# A minibinder against a Synechococcales cupin

The starting design was a 92-residue minibinder that sat along an exposed strand of its target, a cupin type-2 domain-containing protein from Synechococcales. All structures and binding effects described here were computed, and only experiments could confirm them.

Target sequence: MISKLIGATTVSLLFLFPGPALASPDPIIEELVSVNKTLGGRTVVYPKGTPEMRVYRVTLDPGAKIPLHTHPSPVVVYLQQGTLTNIRVVDGVEVFDTIEANSGFLEGSPQEPHYIINNGTKPAISIVTFASVEGMPNMIKVD

Starting binder: MSARERMRKKIEELRKLMEKKLGGKFYEDFGFKIEIKLSKDENGKLKPAIRITIPKSMSEERREKALELERVIIEFIEENIEELEEIVKELE

This is the structural model for those sequences.
């Protein structure tokens, strides 16, 4: 009846322009991330304050770890290279999600403490965007 | 053989591999829940998503086993990528 475990959405290309598609000098536009739910299915709330968007390139070599933390602001992660494992510590469980290259996800719920490890064999390179405000930290360590 | 039966057989192969590599009592001792989602990207290449859920524990052994399990699953998918892509195509 229904295919098991099939349901992930392919990132759609915007082929909505009339006329010759992809002809030079028209721009090529590829959507990398469009998300409104965290890995755990929660919504996020933009913080109040003077806006300050922050973008980082984060490299984790194999075995490297970012310790348990939360984010006070929404965070969009795009993984350019390698793999990452996001581990949420919630509701009496630890949930390990594999993040593959050329994909992204949303973080930024205070109710979802998590840590990240590169469990792969190659460097993991991410572009991390914080929808933050002046004075707000990017992450809050959890013990 | 149908795509559904071929997928069922691949799932069984993976289950046996996980048990062999991680020990026969692995699931009983650690209470793991494993979800594997297979989808295709815009180019038709298989894009797996793996989620492993374990009970919260003070034991680092359980976490290390979850990470080892993730690696075993990824390696299996990579070694079987062409067949899995055909099966997924036929199931769509």
């Amino acid at each position: 009846m229904i295919s098991k475990l099939i349901g992930a959405t392919t990132v759609s290309l915007l082929f909505l322009f009339p006329g010759p598609a992809l002809a030079s000098p028209d721009p090529i536009i590829e959507e990398l991330v469009s998300v409104n739910k965290t890995l755990g299915g929660r919504t996020v709330v933009y913080p109040k304050g003077t806006p300050e968007m922050r973008v980082y390139r984060v490299t984790l070599d194999p075995g490297a770890k970012i310790p348990l933390h939360t984010h006070p602001s929404p965070v969009v992660v795009y993984l350019q290279q390698g793999t990452l494992t996001n581990i949420r510590v919630v509701d009496g469980v630890e949930v390990f999600d594999t993040i593959e290259a050329n994909s992204g996800f949303l973080e930024g719920s205070p109710q979802e403490p998590h840590y990240i490890i590169n469990n792969g064999t190659k460097p993991a390179i991410s572009i991390v965007t914080f929808a933050s405000v002046e004075g707000m930290p990017n992450m809050i360590k959890v013990d | 053989m149908s795509a559904r039966e071929r997928m069922r057989k691949k799932i069984e192969e993976l289950r046996k591999l996980m048990e062999k590599k991680l020990g026969g009592k692995f699931y009983e001792d650690f209470g793991f829940k494993i979800e594997i989602k297979l989808s295709k990207d815009e180019n038709g290449k298989l894009k797996p998503a793996i989620r492993i859920t374990i009970p919260k524990s003070m034991s680092e052994e359980r976490r290390e086993k979850a990470l080892e399990l993730e690696r075993v699953i990824i390696e299996f998918i990579e070694e079987n990528i062409e067949e899995l892509e055909e099966i997924v195509k036929e199931l769509e």

Ile50, Ile52 and Ile54 in the binder's second strand paired backbone to backbone with target Thr98, Phe96 and Glu94, and binder Lys56 continued the pairing to target Gly92. The binder's third helix lay alongside, covering target Phe96 and hydrogen bonding to target Thr85, Thr98 and Asn119. All mutations below were in the binder.

## Isoleucine 36 to valine, arginine 51 to lysine, arginine 71 to glycine

Predicted affinity decreased sharply from the starting design, and the mutant could not be placed reliably. Binder Arg51 had formed a salt bridge with target Asp97 and a hydrogen bond to the target's Leu39 backbone, while binder Arg71 had bonded to target Asn119. Lysine keeps the charge but offers fewer hydrogen-bonding directions, and glycine tends to destabilize helices, so either may have contributed. Ile36 had no steady target contact.

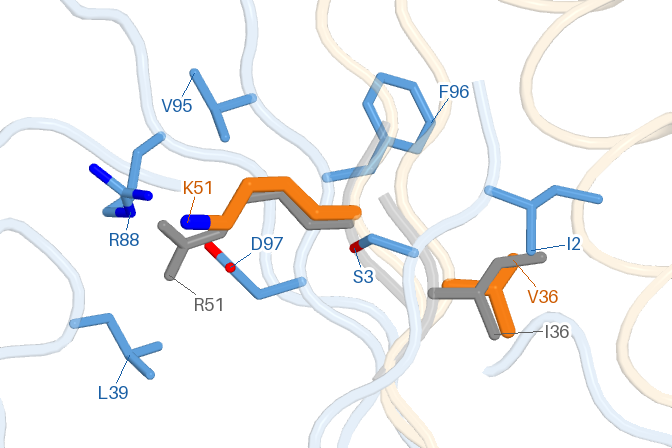
Arginine 51 to lysine and isoleucine 36 to valine (old side chains gray, new orange), with target residues including Leu39 and Asp97 in blue. Throughout, dashed lines are the polar contacts of just the one model drawn; some don't hold up in repeat predictions, and the text doesn't count them.

## Serine 39 to lysine, alanine 66 to leucine, leucine 67 to methionine

This combination was predicted to be very damaging and gave no trustworthy complex. In the binder's third helix, Ala66 and Leu67 had both rested against target Phe96, whereas Ser39 lay outside the interface. Larger or longer side chains may have crowded the ring.

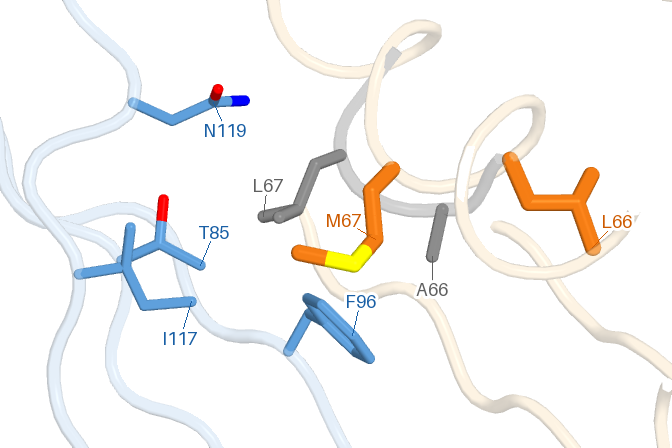
Leucine 67 to methionine and alanine 66 to leucine, with target Phe96, Ile117 and Asn119.

## Glutamate 42 to lysine, arginine 51 to methionine, glutamate 70 to leucine

A large decrease in predicted affinity followed, leaving the binder's position uncertain. Binder Glu70 had hydrogen bonded to target Thr85, Thr98 and Asn119, which a leucine side chain cannot do. Nor can methionine form a salt bridge with target Asp97, so two polar anchors were probably lost together.

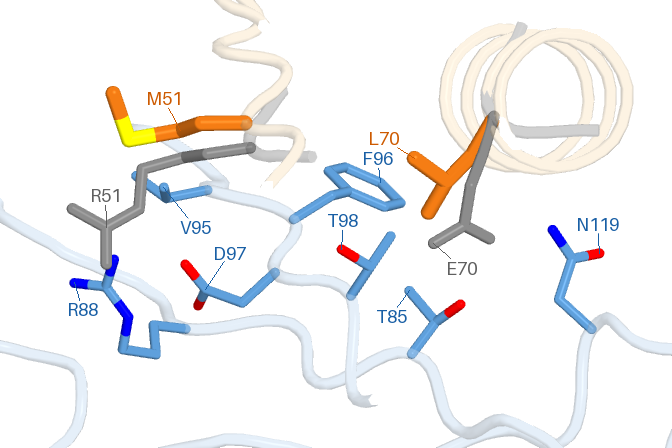
Arginine 51 to methionine and glutamate 70 to leucine, with target Thr85, Asp97 and Thr98.

## Glutamate 42 to valine, lysine 56 to phenylalanine, arginine 63 to serine

These mutations were predicted to be very harmful, and no convincing arrangement emerged. Binder Lys56 had lain against target Val89, Gly92 and Val93, and binder Arg63 against target Glu94 and Phe96. A rigid ring may have fitted the first site poorly, while serine was probably too short for the second.

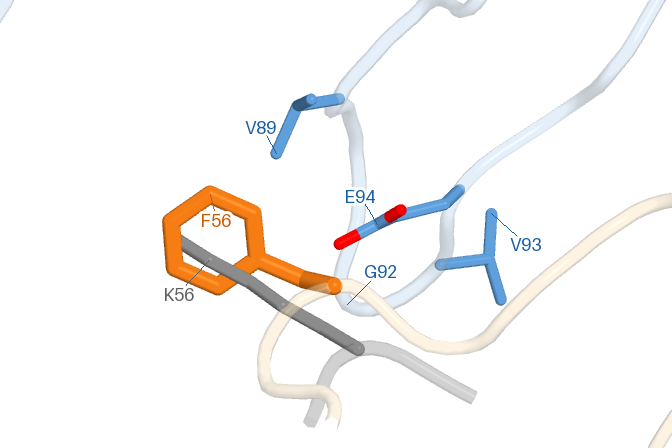
Lysine 56 to phenylalanine, overlaid on the earlier pose beside target Val89, Gly92 and Val93.

## Leucine 38 to isoleucine, arginine 51 to leucine, leucine 67 to isoleucine

Predicted affinity fell steeply, with no dependable placement. Leucine at binder position 51 removed the charge facing target Asp97. Isoleucine branches closer to the backbone than leucine, which may have disturbed the fit of helix position 67 against target Phe96 and Ile117.

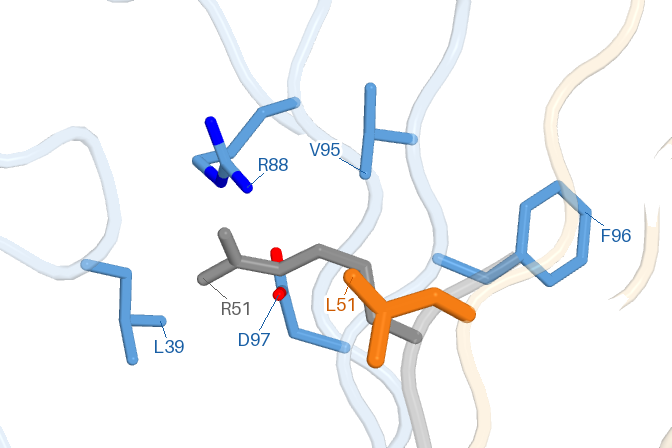
Arginine 51 to leucine, with target Leu39, Arg88 and Asp97.

## Isoleucine 52 to methionine, isoleucine 54 to valine, arginine 63 to glutamate

Predicted affinity increased, and all three mutations were carried forward in the best design so far. Binder Met52 kept its backbone bond to target Phe96 and now packed against that residue too. The smaller binder Val54 stopped packing against target Glu94 but retained its backbone bond there and its contact with target Phe96.

Binder position 63 changed partners. Arginine had paired with target Glu94, whereas glutamate formed a salt bridge with target Lys65 and a hydrogen bond to target Tyr115, still touching Phe96. Both the flexible methionine and the new polar contacts could have helped, but their effects were not separated.

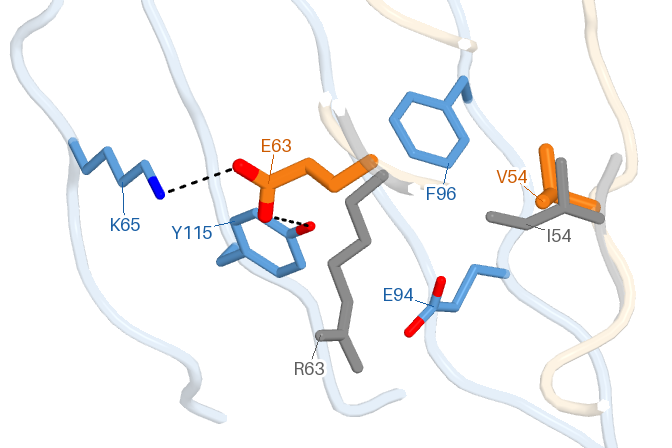
Arginine 63 to glutamate and isoleucine 54 to valine, with target Lys65, Glu94, Phe96 and Tyr115.

## Glutamate 70 to lysine, arginine 71 to alanine, isoleucine 74 to asparagine

Against the new best design, these third-helix mutations were predicted to be strongly damaging, and the complex was unresolved. Lysine put a hydrogen-bond donor where binder Glu70 had accepted bonds from target Thr85 and Asn119. Alanine removed another side chain touching Asn119, so this polar patch probably lost much of its support.

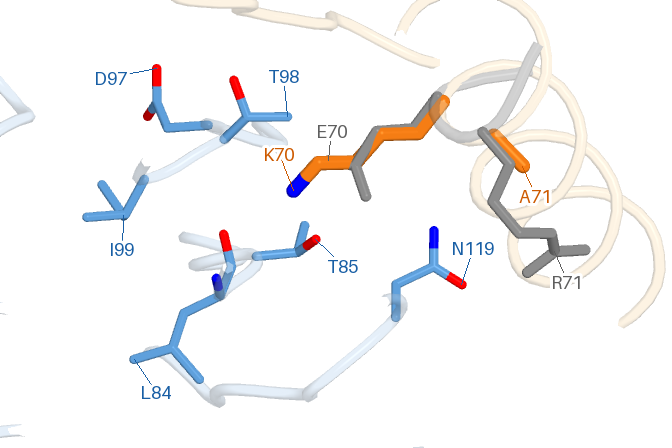
Glutamate 70 to lysine and arginine 71 to alanine, overlaid on the earlier pose with target Thr85, Thr98 and Asn119.

## Lysine 56 to valine, glutamate 70 to histidine, isoleucine 74 to lysine

The mutant had far lower predicted affinity and no credible docking position. Valine may have been too short to follow target Gly92 through Glu94 as binder Lys56 had, and histidine may have matched Glu70's hydrogen bonds poorly. Binder Ile74 had only grazed the target.

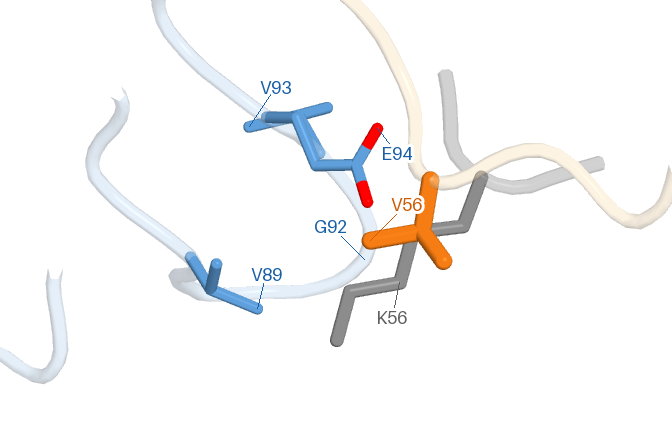
Lysine 56 to valine, superimposed on the earlier pose near target Gly92, Val93 and Glu94.

## Methionine 18 to leucine, asparagine 43 to arginine, isoleucine 81 to arginine

This set was predicted to be advantageous and was kept in the best design so far. None of the replaced residues had made steady target contact. Binder Arg43 now reached from a loop to form a salt bridge with target Glu30, binder Arg81 brushed target Glu100, and Leu18 stayed out of the interface.

Elsewhere, binder Glu70 regained a hydrogen bond to target Thr98, while binder Lys47 and Ile50 each lost one, to target Asn102 and Thr98 respectively. Positive charge near acidic target residues was a plausible source of the gain, though no mutation was tested alone.

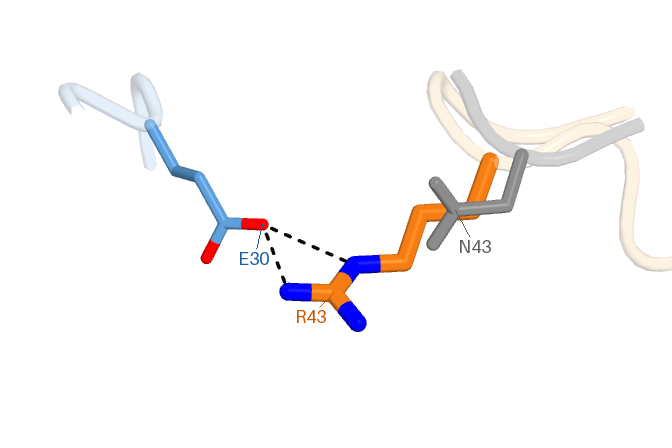
Asparagine 43 to arginine, with target Glu30.

## Lysine 16 to glutamate, threonine 53 to phenylalanine, lysine 56 to leucine

Predicted affinity dropped far below that of the updated design, and the binder's placement was unreliable. Binder Thr53 and Lys56 had both touched target Val93, where phenylalanine and leucine may have fitted badly. Lys16, in the binder's first helix, had no steady target partner.

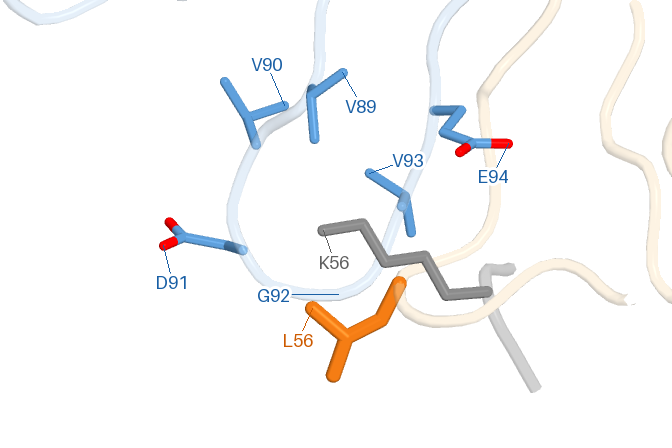
Lysine 56 to leucine, laid over the earlier pose beside target Val89 through Glu94.

## Threonine 53 to phenylalanine, lysine 56 to leucine, isoleucine 74 to valine

These changes were also predicted to be very harmful, with no well-defined complex. The same two mutations faced target Val93, this time accompanied by a conservative change at a helix position that had scarcely reached target Thr98.

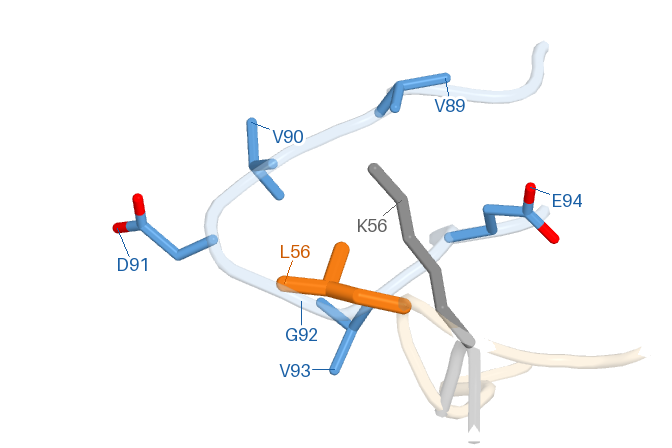
Lysine 56 to leucine on the earlier pose, with target Gly92, Val93 and Glu94.

## Lysine 45 to arginine, threonine 53 to phenylalanine, lysine 56 to leucine

Once more, predicted affinity decreased greatly and the binder could not be positioned with confidence. Binder Lys45 had made no lasting target contact. Three similar results with different accompanying mutations implicated the shared changes at binder positions 53 and 56, without distinguishing between them.

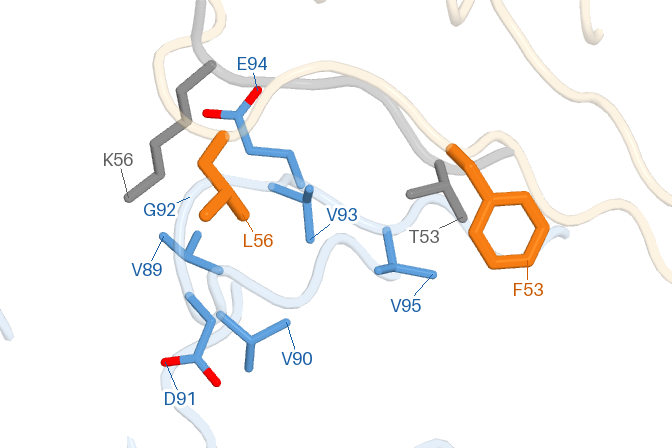
Lysine 56 to leucine and threonine 53 to phenylalanine, overlaid on the earlier pose with target Val89 through Val95.

## Methionine 52 to glutamine, arginine 62 to asparagine, arginine 71 to leucine

The combination was predicted to be severely damaging. Binder Gln52 kept the backbone bond to target Phe96 but lost methionine's packing. Binder Asn62 lost the salt bridge that Arg62 had made with target Glu94, and Leu71 touched target Asn119 without hydrogen bonding to it. Although binder Lys56 regained contact with target Val89, the result suggested that strand pairing needed these side chains' support.

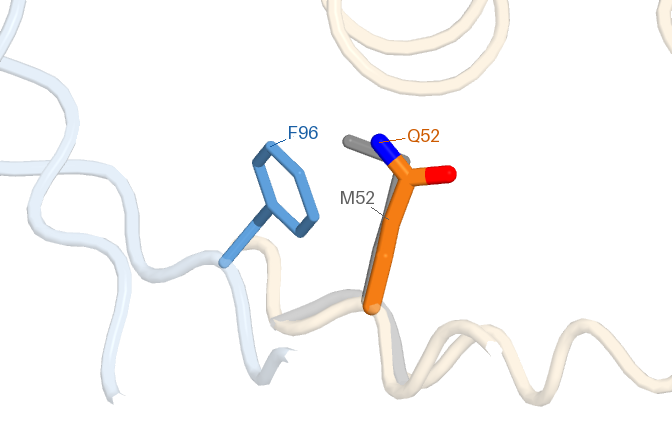
Methionine 52 to glutamine, with target Phe96.

## Arginine 43 to lysine, lysine 56 to leucine, glutamate 78 to arginine

Predicted affinity was much lower, and the binder sat differently. Despite its charge, binder Lys43 did not keep the salt bridge with target Glu30, and Leu56 made no steady target contact. Binder Glu78 had been near the like-charged target Glu100, whereas Arg78 only skimmed target Asp91. The lost contacts could have been either causes or consequences of the move.

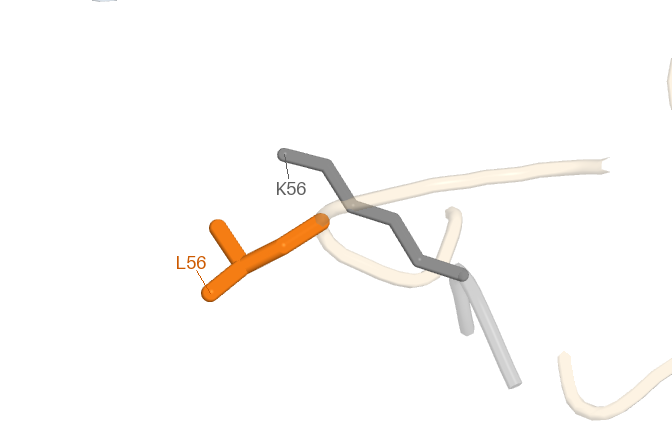
Lysine 56 to leucine with the two binders superimposed and no target residue drawn.

## Glutamate 63 to aspartate, leucine 67 to isoleucine, isoleucine 74 to leucine

These conservative mutations were predicted to be highly harmful and yielded no reliable complex. Aspartate, one carbon shorter than glutamate, may have failed to reach target Lys65 and Tyr115. Isoleucine at binder position 67 again altered a shape that had fitted against target Phe96 and Ile117.

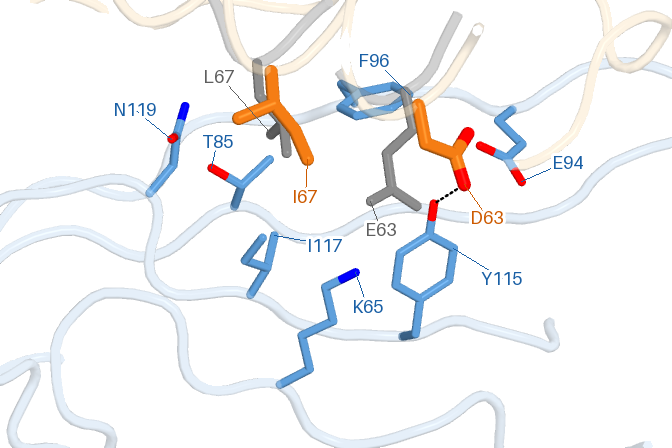
Leucine 67 to isoleucine and glutamate 63 to aspartate, with target Lys65, Phe96, Tyr115 and Ile117.

## Arginine 51 to histidine, valine 54 to lysine, arginine 62 to tyrosine

Predicted affinity decreased by a wide margin. Binder His51 touched target Val93 and Val95 but lacked arginine's bonds to target Asp97 and Leu39. Binder Lys54 traded its backbone bond and Phe96 packing for a salt bridge with target Glu94, to which binder Tyr62 also hydrogen bonded. The strand slipped by two residues, pairing binder Ile50 with target Phe96 and binder Met52 with target Glu94. The new contacts apparently did not compensate for the original alignment.

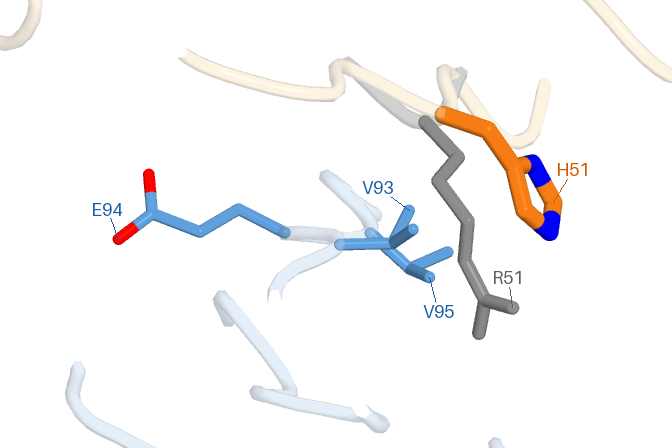
Arginine 51 to histidine with the two binders superimposed, beside target Val93, Glu94 and Val95.

## Glutamate 42 to lysine, arginine 51 to leucine, arginine 71 to tyrosine

This mutant lost much predicted affinity, and its placement was uncertain. Lysine might have relieved repulsion between binder Glu42 and target Glu31. Any such benefit was probably outweighed by removing the partner of target Asp97, placing a bulky ring beside target Asn119, or both.

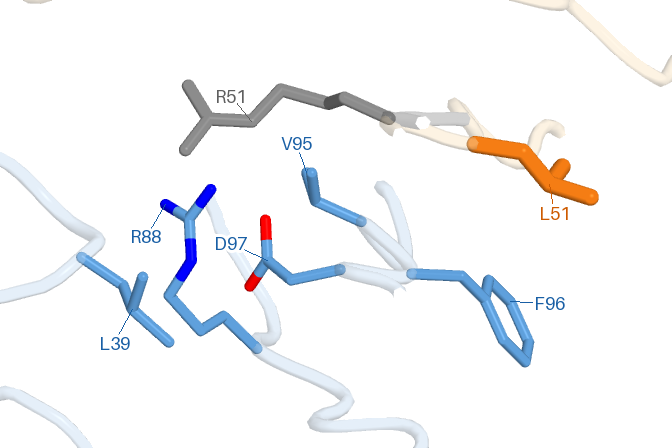
Arginine 51 to leucine, with target Leu39, Val95 and Asp97.

## The final design and what the target favored

The best design overall had higher predicted affinity than the start and a confidently modelled interface. It carried methionine 18 to leucine, asparagine 43 to arginine, isoleucine 52 to methionine, isoleucine 54 to valine, arginine 63 to glutamate and isoleucine 81 to arginine.

Final binder: MSARERMRKKIEELRKLLEKKLGGKFYEDFGFKIEIKLSKDERGKLKPAIRMTVPKSMSEEREEKALELERVIIEFIEENREELEEIVKELE

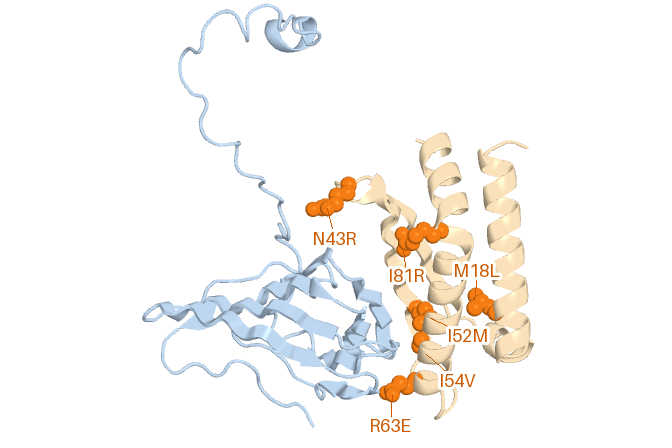
The final complex, with the target pale blue, the binder pale orange and side chains differing from the start as orange spheres.

The predictions favored a binder strand paired in its original alignment with target Gly92 through Thr98, and nonpolar side chains around target Phe96, supplied by binder Met52, Val54, Ala66 and Leu67. Around that core they favored long polar side chains: binder Arg51 for target Asp97, Arg62 for target Glu94, Glu63 for target Lys65 and Tyr115, and Arg43 for target Glu30. Binder Glu70 bonded to target Thr85, Thr98 and Asn119, with Arg71 sharing the last.

Because mutations came in threes, these individual preferences remained inferences. The predictions consistently disfavored combinations that replaced binder Arg51, Lys56, Leu67, Glu70 or Arg71, put a short side chain at position 63, or made position 52 or 54 polar. Keeping charge or hydrophobicity was not always enough, which suggested that reach and shape mattered as well.